Side-chain changes in a minibinder against a VapC toxin

The target was a VapC family toxin from a Chloroflexota bacterium, the toxin half of a type II toxin-antitoxin system.

Target sequence, possibly one domain of the protein: MNRQPAVFVDSVYQIATYDLLDQWSEAAERLTDVFTSRPLVTTDGVFGEFLAHCSRFRPSRRRGAVQYVQELRSSQRIEVVELTSDLVNEGLAAYAGEFLYSRLSLHDCVSILVMRKRGITDALTADREFSLAGINVLMQAPTARS

Starting binder, 86 residues: NSEEANEDAARRLRSVRASLIVLEADPGAPFESRMSRFNAIMGRLRAVAKDIRHAKPPISKPVRAFFYEVQLRAHGLHAEIVRAHQ

The site centred on a target loop in which D19 and D22 flank two leucines, L20 and L21. Nearby helices supplied Y18, the acidic E26 and E29, and S60 and R61. The binder faced this surface with its second and third helices.

All structures and binding effects described here were computed, and none was measured. Each variant was built on the best design up to that point, called the reference, and compared with it.

1. Y68R replaced a tyrosine on binder helix 3 that hydrogen-bonded to target D19 and lay against D19, L21 and R61. Predicted affinity was much lower, and no reliable complex emerged. Arginine might have paired with D19, but it probably lost the ring's broad contact while bringing positive charge close to target R61.

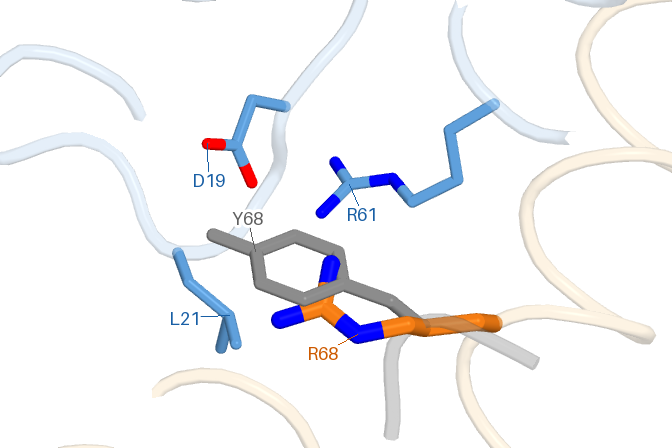
Y68R beside target D19, L21 and R61, with the old side chain in gray, the new one in orange and target residues in blue. Only one of the repeated predictions is pictured each time, with dashes for its possible hydrogen bonds; the description keeps to bonds found in a majority of the models.

2. P30S changed a binder loop residue that had no consistent contact with the target. The substitution was predicted to boost binding, and this variant became the reference. Serine made no lasting contact either, so the interface offered no explanation, although a freer loop may have let the helices settle differently.

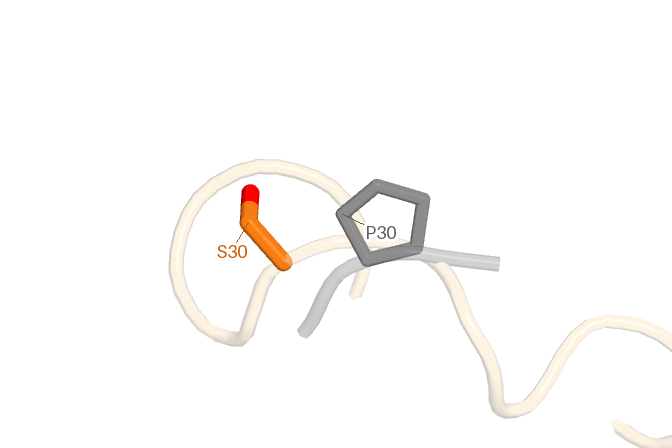
P30S, with no target residue near enough to be drawn.

3. A49L and R53K were made together on helix 2. A49 rested against target L20, while R53 hydrogen-bonded to the L20 backbone, touched L21 and formed a salt bridge with E26. The pair was predicted to diminish binding greatly, and the binder could not be placed with confidence. Leucine may have crowded L20, or lysine may have failed to span backbone and carboxylate as a guanidinium group can.

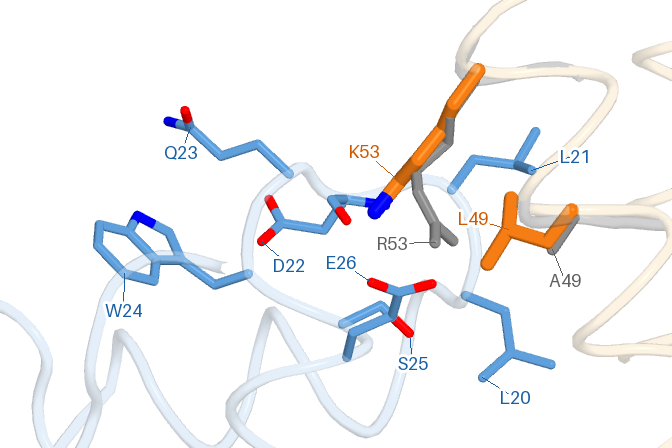
A49L and R53K overlaid on the reference pose, near target L20, L21, D22 and E26.

4. H75I exchanged a helix 3 histidine that lay against target Y18. Predicted affinity was essentially unchanged, and the reference kept its histidine. Isoleucine also sat against Y18, suggesting that a medium-sized nonpolar side chain could supply this contact about as well.

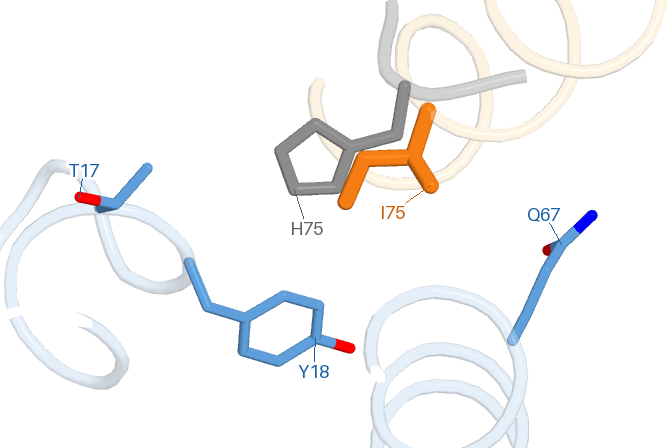
H75I with target T17, Y18 and Q67.

5. A65E and Q71K put two charges on helix 3. A65 only grazed target R58, whereas Q71 touched L20 and hydrogen-bonded to the backbone of Y18 and L20. Predicted affinity was far lower, with no trustworthy binding mode. Disruption of those backbone bonds by lysine seemed the likelier cause, but the substitutions were not tested separately.

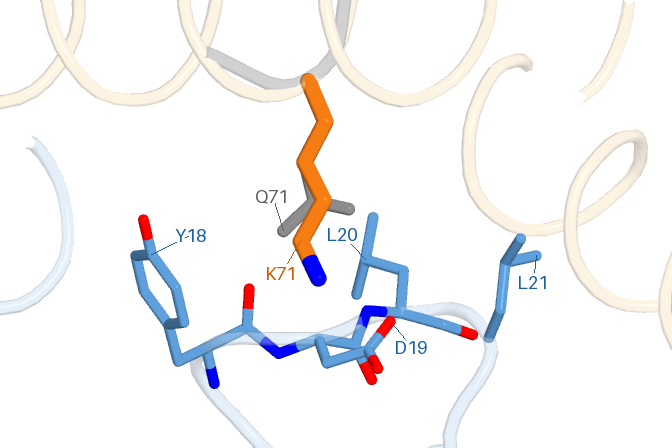
Q71K overlaid on the reference pose, beside target Y18, D19, L20 and L21.

6. K50R on helix 2 was combined with R64E on helix 3. K50 had formed a salt bridge with target E26 in the starting model but only brushed it in the reference, and R64 lay at the edge of target L21. Predicted affinity was higher, and both substitutions were carried forward. R50 now lay against E26 and made a salt bridge to it, while E64 remained marginal. Arginine's longer reach was a plausible reason, though the charge reversal at 64 could also have contributed.

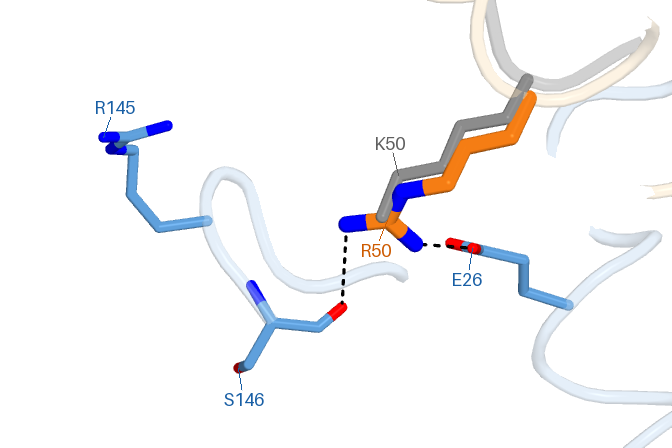
K50R with target E26, R145 and S146.

7. L45I and R46L altered neighbours on helix 2, which in the reference contacted target L20 and E29, respectively. Together they were predicted to diminish binding sharply. I45 scarcely reached L20, although L46 touched both L20 and E29, and binder H54 gained a contact with target R145. Branching nearer the backbone may have weakened the contact at 45, and leucine at 46 removed a positive charge beside an acid. Either could have been responsible.

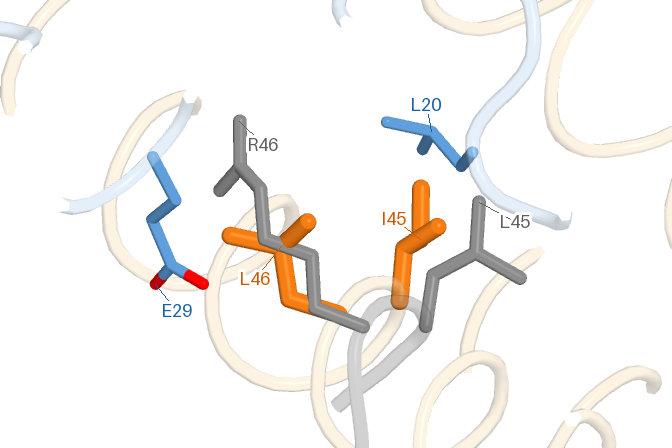
L45I and R46L with target L20 and E29.

8. Y68T put a small hydroxyl-bearing residue in place of the binder tyrosine that met target D19, L21 and R61. The predicted affinity was much lower, and the docking became uncertain. Threonine was presumably too short to reach D19 or cover L21. As with arginine, loss of the ring could account for the result.

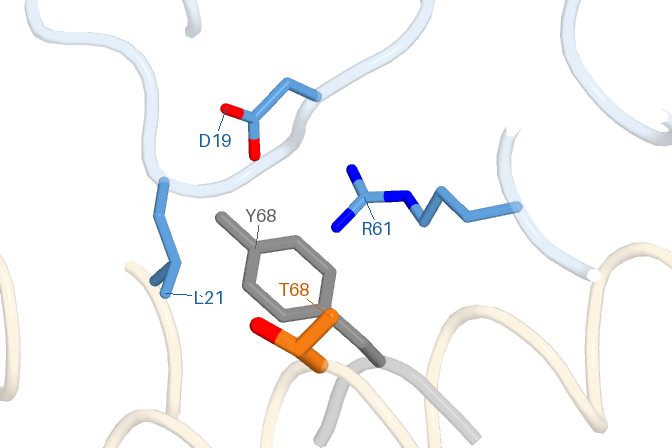
Y68T with target D19, L21 and R61.

9. L45M and R50T changed the binder leucine resting on target L20 and the arginine paired with target E26. This combination was predicted to diminish binding substantially. Methionine made only glancing contact with L20, and threonine had no stable partner. A hydrophobic contact had thinned and a salt bridge had gone, so the loss could not be assigned to one position.

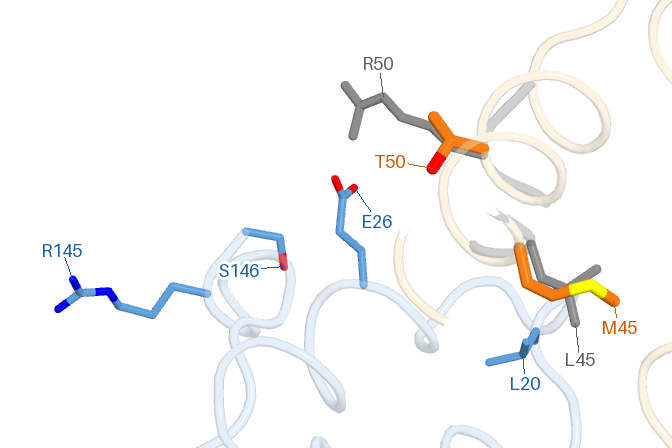
L45M and R50T with target L20, E26, R145 and S146.

10. A49H introduced a ring where the binder's alanine methyl group met target L20. Predicted affinity was far lower, and no dependable pose was found. Helix 2 probably approached the loop too closely here to admit a large side chain, an interpretation that also fitted the earlier variant containing A49L.

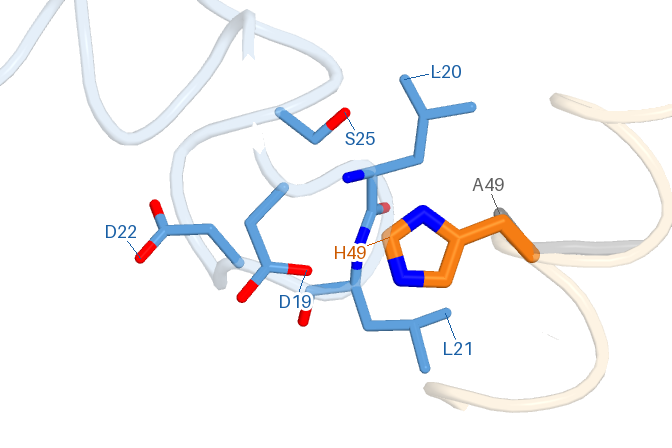
A49H overlaid on the reference pose, near target D19, L20, L21, D22 and S25.

11. Y68I and Q71H replaced two helix 3 residues that hydrogen-bonded to the target, the tyrosine to D19 and the glutamine to the backbone of Y18 and L20. A large drop in affinity was predicted, with no well-defined complex. Isoleucine could not bond to D19, and histidine may have lacked glutamine's reach and flexibility. Given the other results at 68, losing the tyrosine might have been enough by itself.

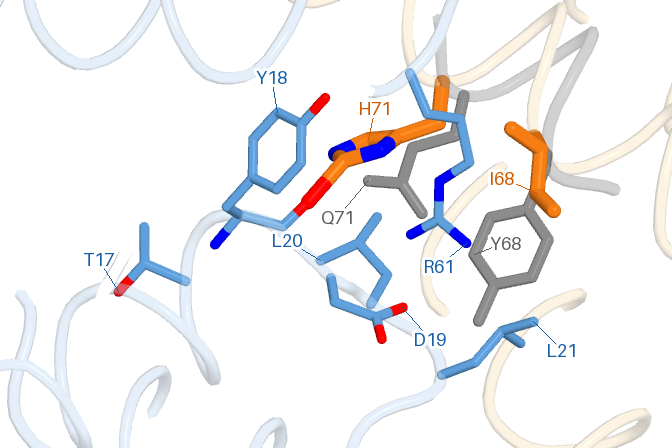
Y68I and Q71H with target Y18, D19, L20, L21 and R61.

12. Q71E turned the binder amide that bonded to the backbone of target Y18 and L20 into a carboxylate of similar shape. It was predicted to boost binding and joined the reference. E71 kept a hydrogen bond to the L20 backbone, and binder H75 now made one to the Y18 backbone. That rearrangement may have outweighed the expected repulsion from target D19 close by, and target R61 may have tempered the added negative charge.

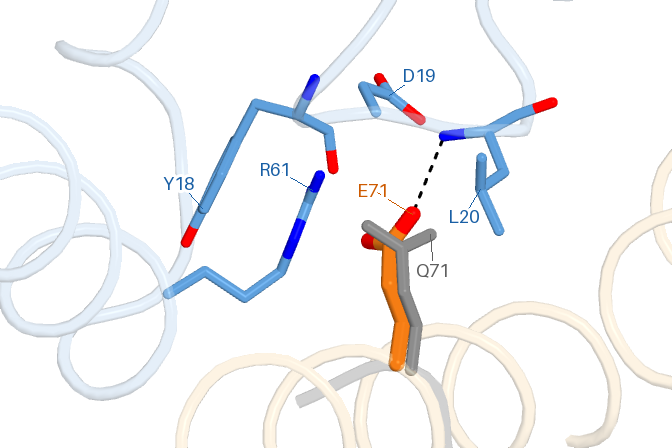
Q71E with target Y18, D19, L20 and R61.

13. Y68N was paired with A79L, both on helix 3. The tyrosine contacted target D19, L21 and R61, while the alanine only skimmed target Q67 and E71. Predicted affinity was again much lower, and the binder's position was unresolved. Asparagine can donate a hydrogen bond but offers little of tyrosine's length or surface. That was probably the main problem, though an effect of L79 could not be excluded.

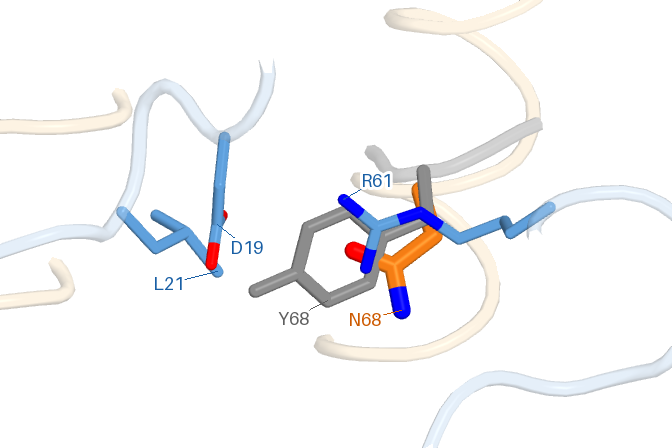
Y68N with target D19, L21 and R61.

14. E71F replaced the binder glutamate that sat near target D19 and hydrogen-bonded to the L20 backbone. The substitution was predicted to diminish binding severely and gave no credible pose. Phenylalanine removed the clash of charges, but its bulky ring could not make the backbone bond. The position appeared to need a slender polar side chain.

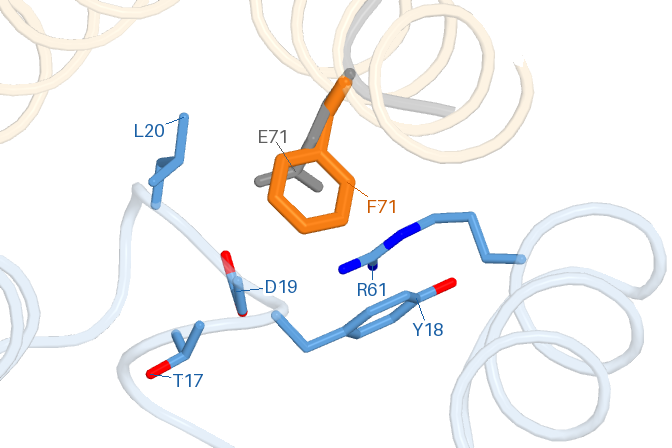
E71F overlaid on the reference pose, near target T17, Y18, D19, L20 and R61.

15. R53H shortened the helix 2 residue that linked the backbone of target L20 with E26 and lay across L21. On its own it made predicted affinity far lower, leaving the complex poorly determined. Histidine is mostly uncharged at neutral pH and probably could not reach both partners. The earlier variant containing R53K was also consistent with a need for arginine.

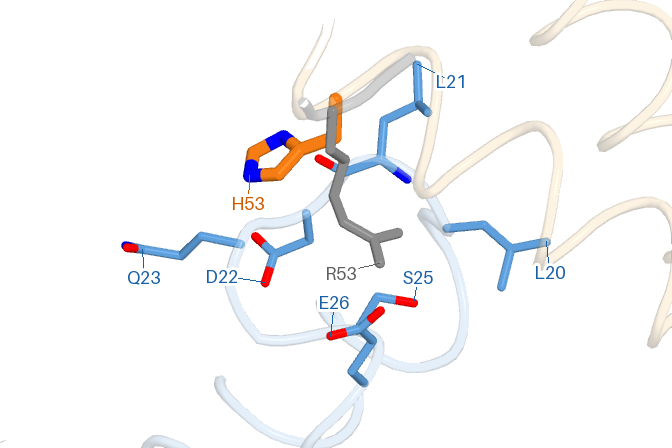
R53H overlaid on the reference pose, near target L20, L21, D22 and E26.

16. H75Y enlarged the binder histidine, which by now both touched target Y18 and hydrogen-bonded to its backbone. Binding was predicted to diminish markedly. Tyrosine held no consistent contact, and binder R50 lost its close packing with target E26. New salt bridges, from binder R46 to target E29 and from binder E71 to target R61, did not compensate. Since isoleucine had been tolerated, albeit in an earlier reference, the larger ring may have shifted the binder, with the lost hydrogen bond adding to the cost.

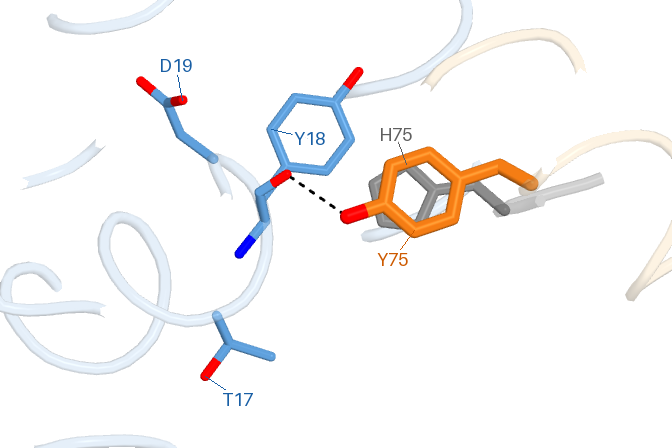
H75Y with target T17, Y18 and D19.

17. L45E put an acid in place of the helix 2 leucine that rested against target L20. Predicted affinity was much lower, and no convincing bound arrangement remained. A carboxylate is costly to bury against a leucine, and the variants containing isoleucine or methionine here had also lost most of this contact, so both hydrophobicity and shape probably mattered.

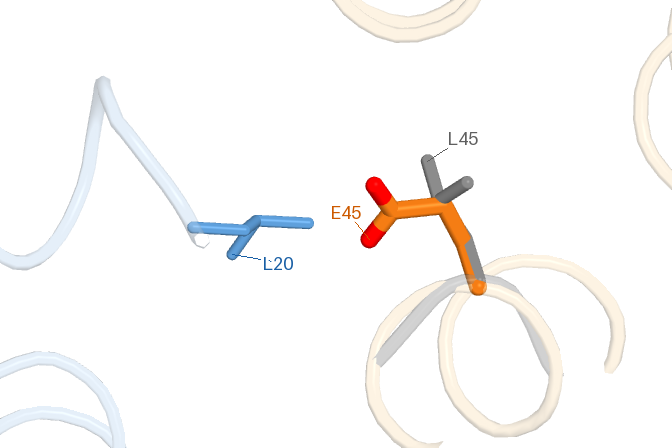
L45E overlaid on the reference pose, beside target L20.

The best design overall was variant 12, carrying P30S, K50R, R64E and Q71E. Its interface was modelled with confidence, and its predicted affinity was far higher than that of the starting binder.

Final sequence: NSEEANEDAARRLRSVRASLIVLEADPGASFESRMSRFNAIMGRLRAVARDIRHAKPPISKPVEAFFYEVELRAHGLHAEIVRAHQ

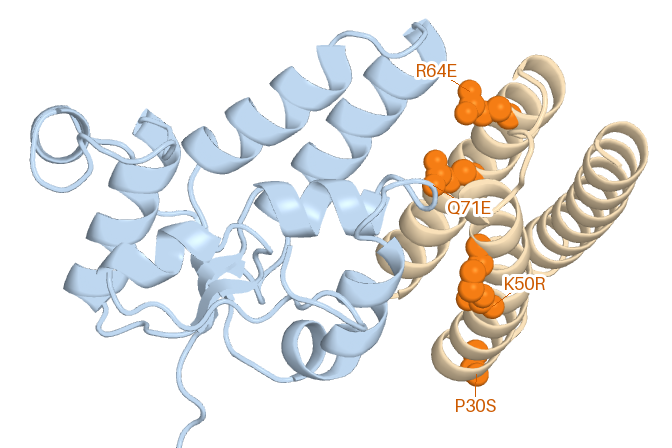
The final complex, with the target in pale blue, the binder in pale orange and side chains that differ from the start as orange spheres.

The predictions favored a binder that closely enclosed target L20 and L21. That meant leucine at binder position 45 and a small alanine at 49, with I52 and F67 completing the hydrophobic surface, although those two were never varied. Beside this patch they favored arginine at 53 to join the loop backbone to target E26, and tyrosine at 68 to bond to target D19 while covering L21 and R61. Arginines at 46 and 50 suited target E29 and E26, but were only changed alongside other residues.

At binder position 71, a slim hydrogen-bonding side chain was preferred, glutamate more than glutamine. Position 75 appeared to need a medium-sized residue against target Y18, with histidine also able to bond to its backbone. Serine was favored at 30, away from the interface, for reasons the contacts did not reveal. The predictions argued against an acid at 45, bulk at 49, large aromatic rings at 71 or 75, and giving up either R53 or Y68.